# Nanobody design against a bacterial ribosome recycling factor domain

The target is the ribosome recycling factor domain-containing protein from Bacteria, and the binder is a nanobody, numbered sequentially along the chain shown.

Target sequence: MESTIESLKRDLSTIHAGRVSPSMLDNVKVDYYGNPSPINQVANISTPEPQLLAISPWEKKMIKEIERSLQAANLGFSISNDGNIIRAVTPPFTEKRDVKIM

Starting design: QVQLVESGGGLVQAGGSLRLSCAASGLTFPILRMGWFRQAPGKEREFVAAISRGGSPTYADSVKGRFTISRDNSKNTQYLQMNSLKPEDTAVYYCAAVPLIGGSTGETRTYWGQGTQVTVSS

Structure prediction before any mutation:
Amino acid sequence: MESTIESLKRDLSTIHAGRVSPSMLDNVKVDYYGNPSPINQVANISTPEPQLLAISPWEKKMIKEIERSLQAANLGFSISNDGNIIRAVTPPFTEKRDVKIM
Amino acid sequence: QVQLVESGGGLVQAGGSLRLSCAASGLTFPILRMGWFRQAPGKEREFVAAISRGGSPTYADSVKGRFTISRDNSKNTQYLQMNSLKPEDTAVYYCAAVPLIGGSTGETRTYWGQGTQVTVSS
């Protein structure tokens, strides 16, 4: 159960200078062998660049399912998949801010 | 060249404890994240626990409060302390490691151990 204070801290860290954070994906669930699993349990999430989330599956065969789950979550990222890693890139600040917070 | 070696598996009575270890060797780069998965007979593989380079753990709901993951970065070794074991924890436990990826590609490769058997009898 997330407190209001923890939610505010998350919001502040994601707004800071337009930098993305793995916490933006906290609510994404992936179908892992029939079980809805948090994305951070099926992939490693990193921020190689300020506007880039790199999602690297523990198991390569999960990459399509992870991509599908990210697209279904509709978080305003531009998603690409090269077969080994998924890249989630923030659009320009104006578009990102105009996308409703879900 | 890269090897992950699990140890500490075995047979234990329900309610007992085991400590698994996984040592990584042959790596020329830091390990970003280490973790454990398990697979019981006739079931699909499932996530158990993982730990970041900074020591931040993540656990499957089924093991929270009973299992503790830790790592020693100087030895490239992770540990899984399993307390209050139940028969449903019976499985082959696989060690996994993800190295730190440099810049532009973000590509990673997961290295897997051979697995260690944990059997919990009632």

Every structure and every binding outcome described here was computed by a model; none was measured.

## CDR1 and CDR2 beside Asn44 and Trp58

The first design carried Arg33 to Ser in CDR1, with Val98 to Ile and Gly102 to Asp in CDR3. With these mutations, the binder was predicted to hold the target far more firmly, and all three were carried forward. Arg33 had hydrogen-bonded to the backbone of the target's Asn40 and Ala43; Ser33 bonded to Asn44 instead and still packed against Asn44 and Trp58. Ile98 reached Asn44 and Ser56 as well as Trp58, which Val98 had touched alone. Residue 102 made no steady contact in either form. A likely reason is the larger greasy surface of isoleucine, though the mutations were not separated.

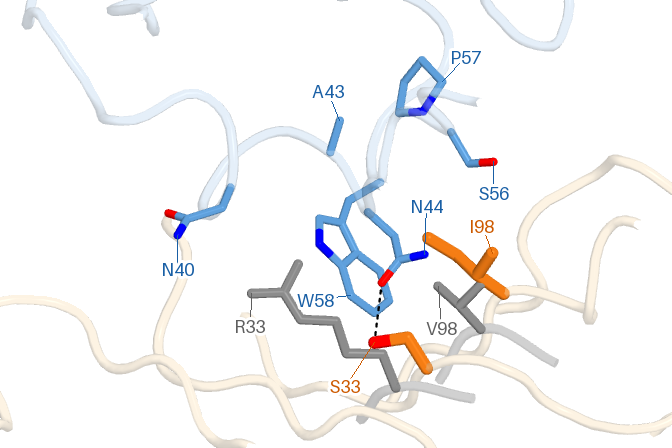
Arg33 to Ser and Val98 to Ile near target residues Asn44, Ser56 and Trp58, with the old side chains in gray, the new ones in orange and the target in blue. In every panel, a dashed line is a polar contact in that particular model; the description keeps to bonds found in a majority of the models.

The next design paired Leu32 to Thr in CDR1 with Ala50 to Tyr in CDR2. Owing to this pair, the complex was predicted to weaken greatly, so the baseline stood. Leu32 had packed on the target's Asn44, and Thr32 lost that contact. Tyr50 still packed on Trp58, as Ala50 had, but Ser33 no longer packed on Asn44, and Trp112 lost its hydrogen bond to the backbone of Trp58. The bulk of tyrosine in place of a small alanine may have disturbed these neighbors.

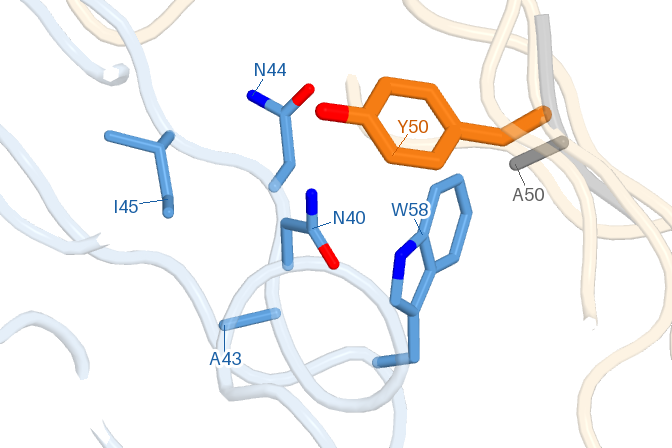
Ala50 to Tyr beside the target's Trp58 and Asn44.

Leu32 to Ile then came with Arg53 to Asp in CDR2. For this pair, the predicted change in binding was a plain increase, and both became part of the baseline. The contacts do not explain it: Leu32 had packed on the target's Asn44, while Ile32 only grazed Asn44 and Ser46, and residue 53 had no steady contact before or after.

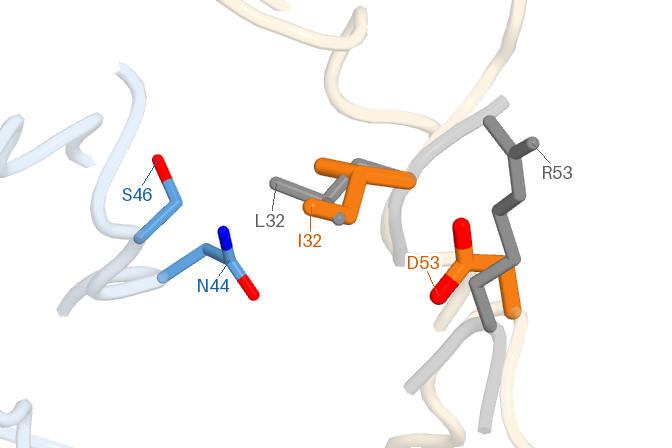
Leu32 to Ile and Arg53 to Asp, with the target's Asn44 and Ser46.

## CDR2 and CDR3 around Asn40, Ser56 and Arg87

Another design combined Thr58 to Val in CDR2 with Pro99 to Val and Thr108 to Ser in CDR3. With these three, the binder was predicted to hold the target more firmly, by a plain margin, and all were kept. Val58 packed on the target's Asn40, where Thr58 had made only light contact. Ser108 hydrogen-bonded to Ser56, whereas Thr108 had bonded to Asn84 and packed on Ile85. The backbone of Thr105 gained a hydrogen bond to Arg87, while Ile101 lost its packing on Ala54 and Ile85. Residue 99 touched nothing steadily. The new polar contacts may have outweighed the lost packing, but no single mutation can be credited.

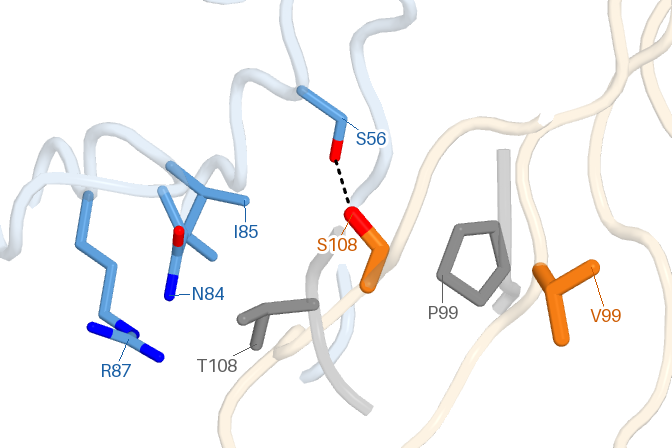
Thr108 to Ser and Pro99 to Val near the target's Ser56, Asn84, Ile85 and Arg87.

Thr105 to Leu and Gly106 to Tyr, neighbors in CDR3, were tried together. Owing to this pair, the complex was predicted to stay about as strong as before, and the baseline was left unchanged. Leu105 kept the hydrogen bond to the target's Arg87, which comes from the backbone and so does not depend on the side chain's polarity. Tyr106 packed on Pro48, Glu49 and Leu52 and hydrogen-bonded to Glu49, where Gly106 had made only slight contacts. Why these additions brought no predicted gain is not clear from the contacts.

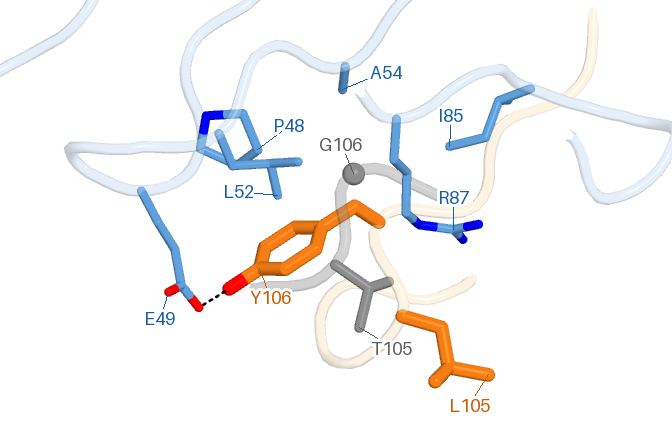
Thr105 to Leu and Gly106 to Tyr near the target's Pro48, Glu49, Leu52 and Arg87.

The following design changed Ser33 to Thr in CDR1, Tyr59 to Leu in CDR2 and Gly106 to Arg in CDR3. For this set, the predicted change in binding was a plain decrease, and none was kept. Thr33 still packed on the target's Asn44 and Trp58 but lost the hydrogen bond to Asn44. Leu59 lost the backbone hydrogen bond to Gln41, and Arg106 made only fleeting contacts with Asp82, Ile85 and Arg87. Val58 also stopped packing on Asn40. The loss of polar contacts is a plausible cause, shared among the three mutations.

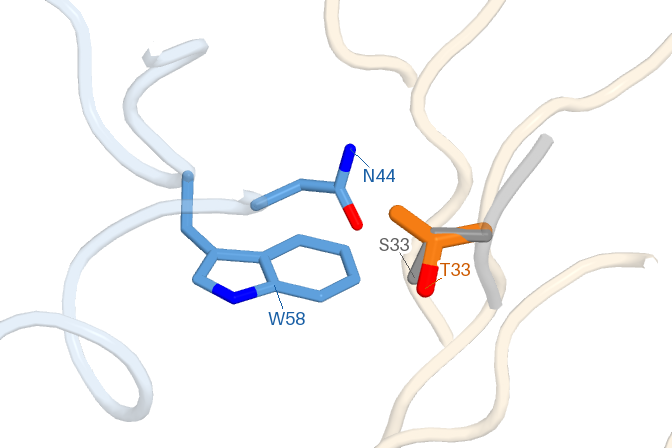
Ser33 to Thr beside the target's Asn44 and Trp58.

## The loops facing Trp58, Ser56 and Arg87

Gly35 to Tyr in CDR1 was joined by Thr105 to Glu in CDR3. With this pair, the binder was predicted to hold the target far less firmly, and the baseline stayed. The model could not place this variant reliably, so its new contacts cannot be read. In the baseline, Gly35 lay lightly against the target's Trp58, and the backbone of Thr105 bonded to Arg87. A large ring in place of glycine probably crowded the interface; a possible attraction between Glu105 and Arg87 was evidently not enough to compensate.

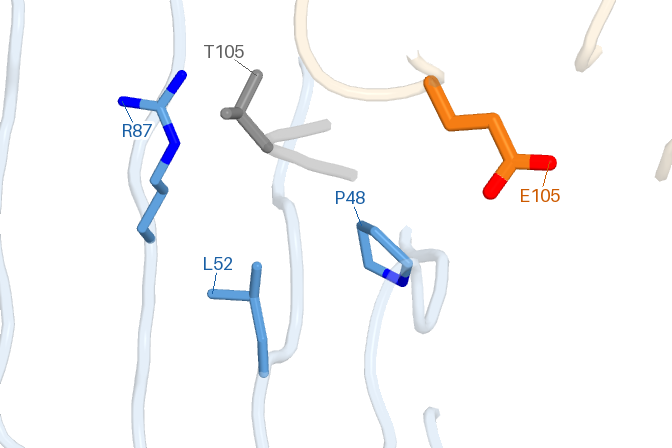
Thr105 to Glu laid onto the earlier design's pose, near the target's Pro48, Leu52 and Arg87.

Two arginines came next, Asp53 to Arg in CDR2 and Ile98 to Arg in CDR3. Owing to this pair, the complex was predicted to weaken greatly, and neither was adopted. Again no trustworthy placement emerged. Ile98 had packed on the target's Asn44, Ser56 and Trp58, while Asp53 had no steady contact. A charged side chain probably suits that packed spot badly, although the change at 53 was not ruled out as a contributor.

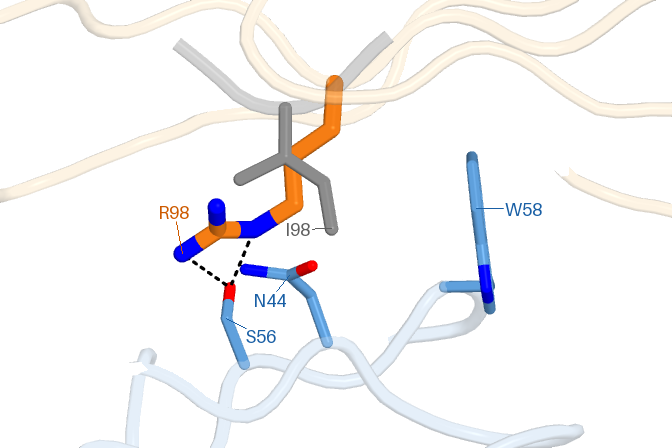
Ile98 to Arg near the target's Asn44, Ser56 and Trp58.

A further design held Ile32 to Pro in CDR1 and Ser108 to Gly in CDR3. For this pair, the predicted change in binding was a plain decrease, so the baseline remained. Pro32 touched the target's Asn44 as lightly as Ile32 had. Gly108, lacking a side chain to bond with, met Ser56 through its backbone instead. Elsewhere, Ser33 lost its hydrogen bond to Asn44, Thr105 lost the one to Arg87, and the binder's Glu107 came close to Asp82. Repulsion between those two negative charges may have contributed.

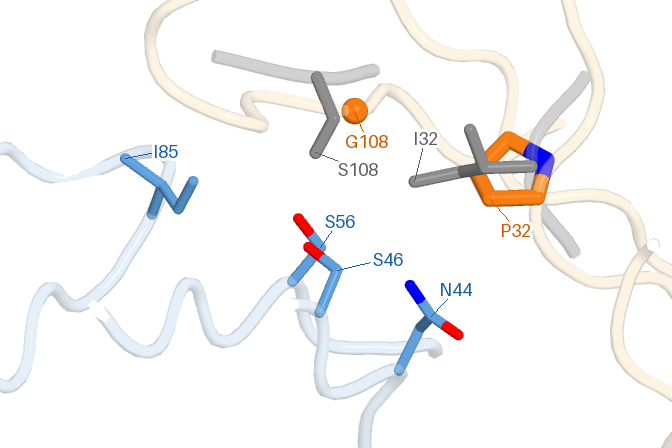
Ser108 to Gly and Ile32 to Pro, with the target's Asn44, Ser46, Ser56 and Ile85.

## CDR3 along Ser56, Pro57 and Trp58

Ala97 to Leu and Thr110 to Tyr both lie in CDR3. With them, the binder was predicted to hold the target far less firmly, and the baseline was unchanged. Thr110 had hydrogen-bonded to the backbone of the target's Pro57 and packed on Trp58; Tyr110 packed on Ser56 and bonded to the backbone of Asn84 instead. Leu97 made the same slight contact with Trp58 as Ala97, and Trp112 lost its packing on Glu59. The larger tyrosine probably could not fit where threonine had.

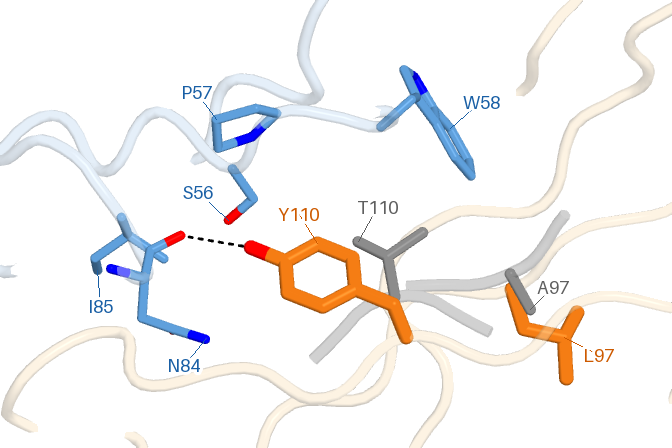
Thr110 to Tyr and Ala97 to Leu near the target's Ser56, Pro57, Trp58 and Asn84.

The next set was Ile32 to Met in CDR1, with Ile98 to Tyr and Ser104 to Arg in CDR3. Owing to these mutations, the complex was predicted to weaken greatly, and none was retained. Tyr98 packed on the same target residues as Ile98: Asn44, Ser56 and Trp58. Arg104 kept only the faint contacts of Ser104. Met32, however, lost its touch on Asn44, Ser33 stopped packing there, and Thr110 lost its bond to the backbone of Pro57. Tyrosine's bulk at 98 may have pushed these neighbors aside.

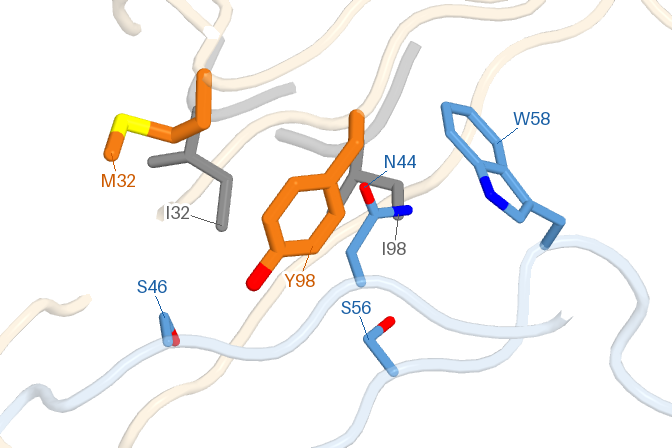
Ile98 to Tyr and Ile32 to Met around the target's Asn44, Ser46, Ser56 and Trp58.

Gly35 to Met was then combined with Ser104 to Val and Gly106 to Tyr. For this set, the predicted change in binding was a large decrease, and the baseline held. The variant had no dependable placement. All three baseline residues had made only light contacts: Gly35 with the target's Trp58, Ser104 with Pro48, Glu49 and Leu52, and Gly106 with the same region. Since Tyr106 had been tolerated beside Leu105, crowding by Met35 is a reasonable suspicion, not a demonstrated cause.

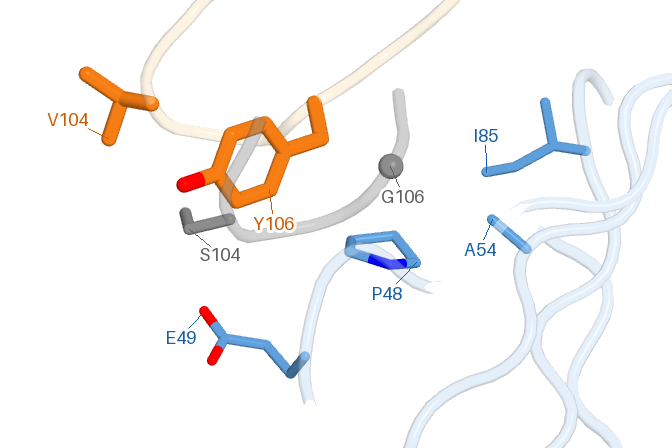
Gly106 to Tyr and Ser104 to Val laid onto the earlier design's pose, near the target's Pro48, Glu49, Ala54 and Ile85.

## Ser33 and its partners in CDR3

One design put Ser33 to Arg in CDR1 together with Thr105 to Asp and Ser108 to Arg in CDR3. With these three, the binder was predicted to hold the target far less firmly, and none was carried on. Its placement was too uncertain to read contacts from. The baseline's Ser33 and Ser108 had hydrogen-bonded to the target's Asn44 and Ser56. Swapping two small polar side chains for long charged ones may have cost both fits.

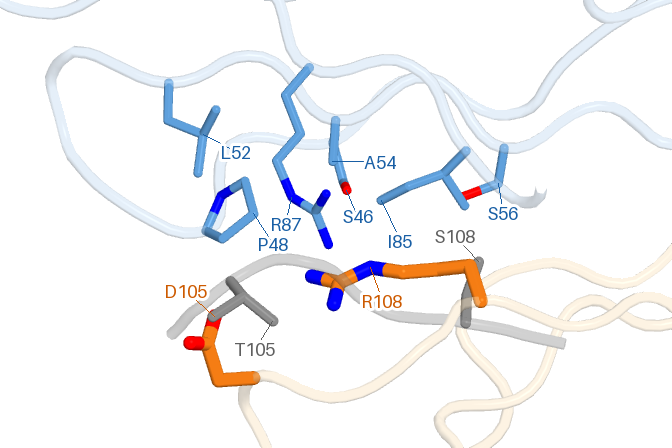
Ser108 to Arg and Thr105 to Asp laid onto the earlier design's pose, near the target's Ser56, Ile85 and Arg87.

Ser33 to Gly was next, with Gly103 to Ala and Ser108 to Asn in CDR3. Owing to this set, the complex was predicted to weaken greatly, leaving the baseline in place. Gly33 lost the hydrogen bond to the target's Asn44, as expected without a side chain, and touched Asn44 and Trp58 only lightly. Asn108 kept the bond to Ser56 and added a backbone one to Asn84, yet Thr110 lost its bond to the backbone of Pro57. Ala103 merely grazed Pro48, as Gly103 had.

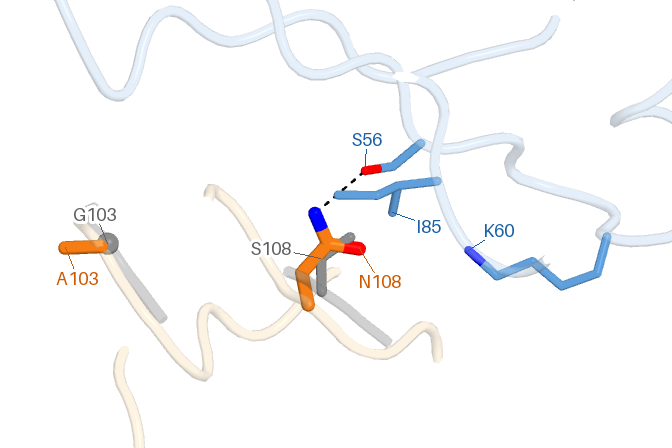
Ser108 to Asn and Gly103 to Ala near the target's Ser56, Lys60 and Ile85.

Val58 to Asn in CDR2 was paired with Thr105 to Glu and Thr110 to Trp in CDR3. For this set, the predicted change in binding was a large decrease, and nothing was kept. The new contacts could not be resolved. Val58 had packed on the target's Asn40, and Thr110 had bonded to the backbone of Pro57 while packing on Trp58. Tryptophan is probably too large for position 110, though the other two changes may share the blame.

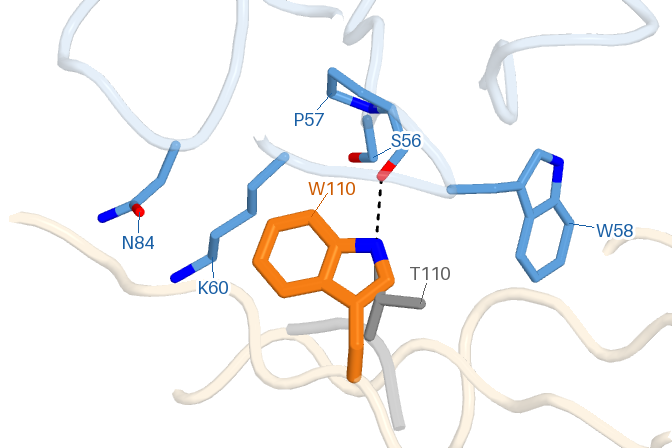
Thr110 to Trp near the target's Ser56, Pro57, Trp58, Lys60 and Asn84.

Ser33 to Glu was tried with Gly106 to Ser and Ser108 to Asn. With these, the binder was predicted to hold the target less firmly, by a plain margin, and the baseline stayed. Glu33 kept every contact of Ser33 with the target's Asn44 and Trp58, and Asn108 kept the bond to Ser56 while packing on Ile85. Ser106 only brushed Ile85 and Arg87. But Thr105 lost its bond to Arg87, and Glu107 moved near Asp82, where like charges would be expected to repel.

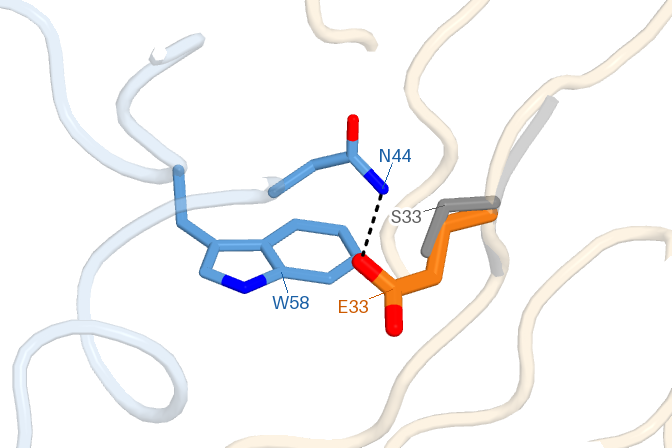
Ser33 to Glu beside the target's Asn44 and Trp58.

Ser33 to Arg returned with Ser104 to Ala and Thr110 to Arg. Owing to this set, the complex was predicted to weaken greatly, and the baseline was not replaced. The binder sat differently on the target: Arg33 bonded to the backbone of Gln41 and packed on Gln41 and Trp58, giving up Asn44. Arg110 kept the contacts of Thr110 with Pro57 and Trp58, while Ala104 lost the faint contacts of Ser104. The bulk and charge of the two arginines may have favored the shift.

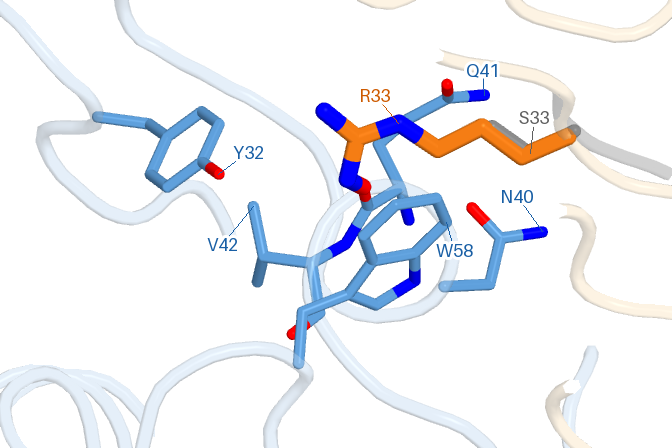
Ser33 to Arg, with the old binder laid onto the new pose, near the target's Asn40, Gln41 and Trp58.

The overall best was therefore the design with Ile32, Ser33, Asp53, Val58, Ile98, Val99, Asp102 and Ser108, predicted to bind far better than the start.

Final design: QVQLVESGGGLVQAGGSLRLSCAASGLTFPIISMGWFRQAPGKEREFVAAISDGGSPVYADSVKGRFTISRDNSKNTQYLQMNSLKPEDTAVYYCAAIVLIDGSTGESRTYWGQGTQVTVSS

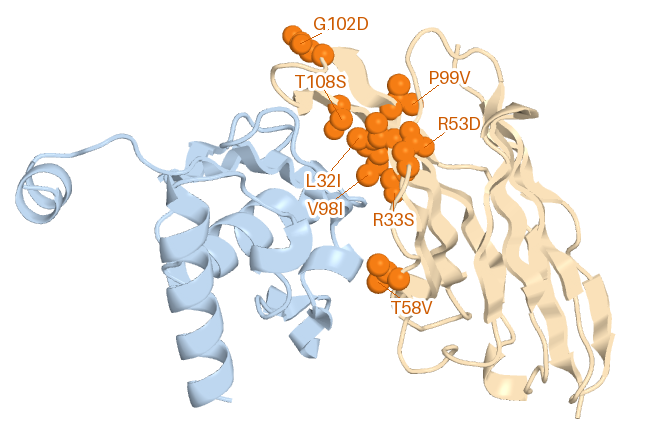
The whole final complex, with the target in pale blue, the binder in pale orange and the side chains that differ from the start as orange spheres.

## What this target wants from a binder

The predictions favor a compact, mostly greasy surface around the target's Trp58, supplied by Phe37, Ala50, Ala96, Ile98 and Trp112, with small polar side chains at its edges. Position 33 favors serine, which bonds to Asn44; threonine, glycine, glutamate and arginine all appeared in weaker designs. Position 98 favors isoleucine, and both arginine and tyrosine fared badly in company with other changes.

Position 108 favors serine facing Ser56. Asparagine kept that bond but never came with a gain. Position 110 favors threonine, since tyrosine, tryptophan and arginine all accompanied large predicted losses. Val58 on Asn40 and the backbone bonds of Tyr59 to Gln41 and Thr105 to Arg87 appear worth preserving. Leucine was tolerated at 105, whereas the acidic residues there came only in much weaker designs.

The predictions advise against bulk at positions 35 and 50, and against shifts that bring Glu107 near Asp82. Most of these mutations were tested in groups, so each preference is a lead to be checked one change at a time. Added contacts alone are a poor guide: Tyr106 gained several without any predicted benefit.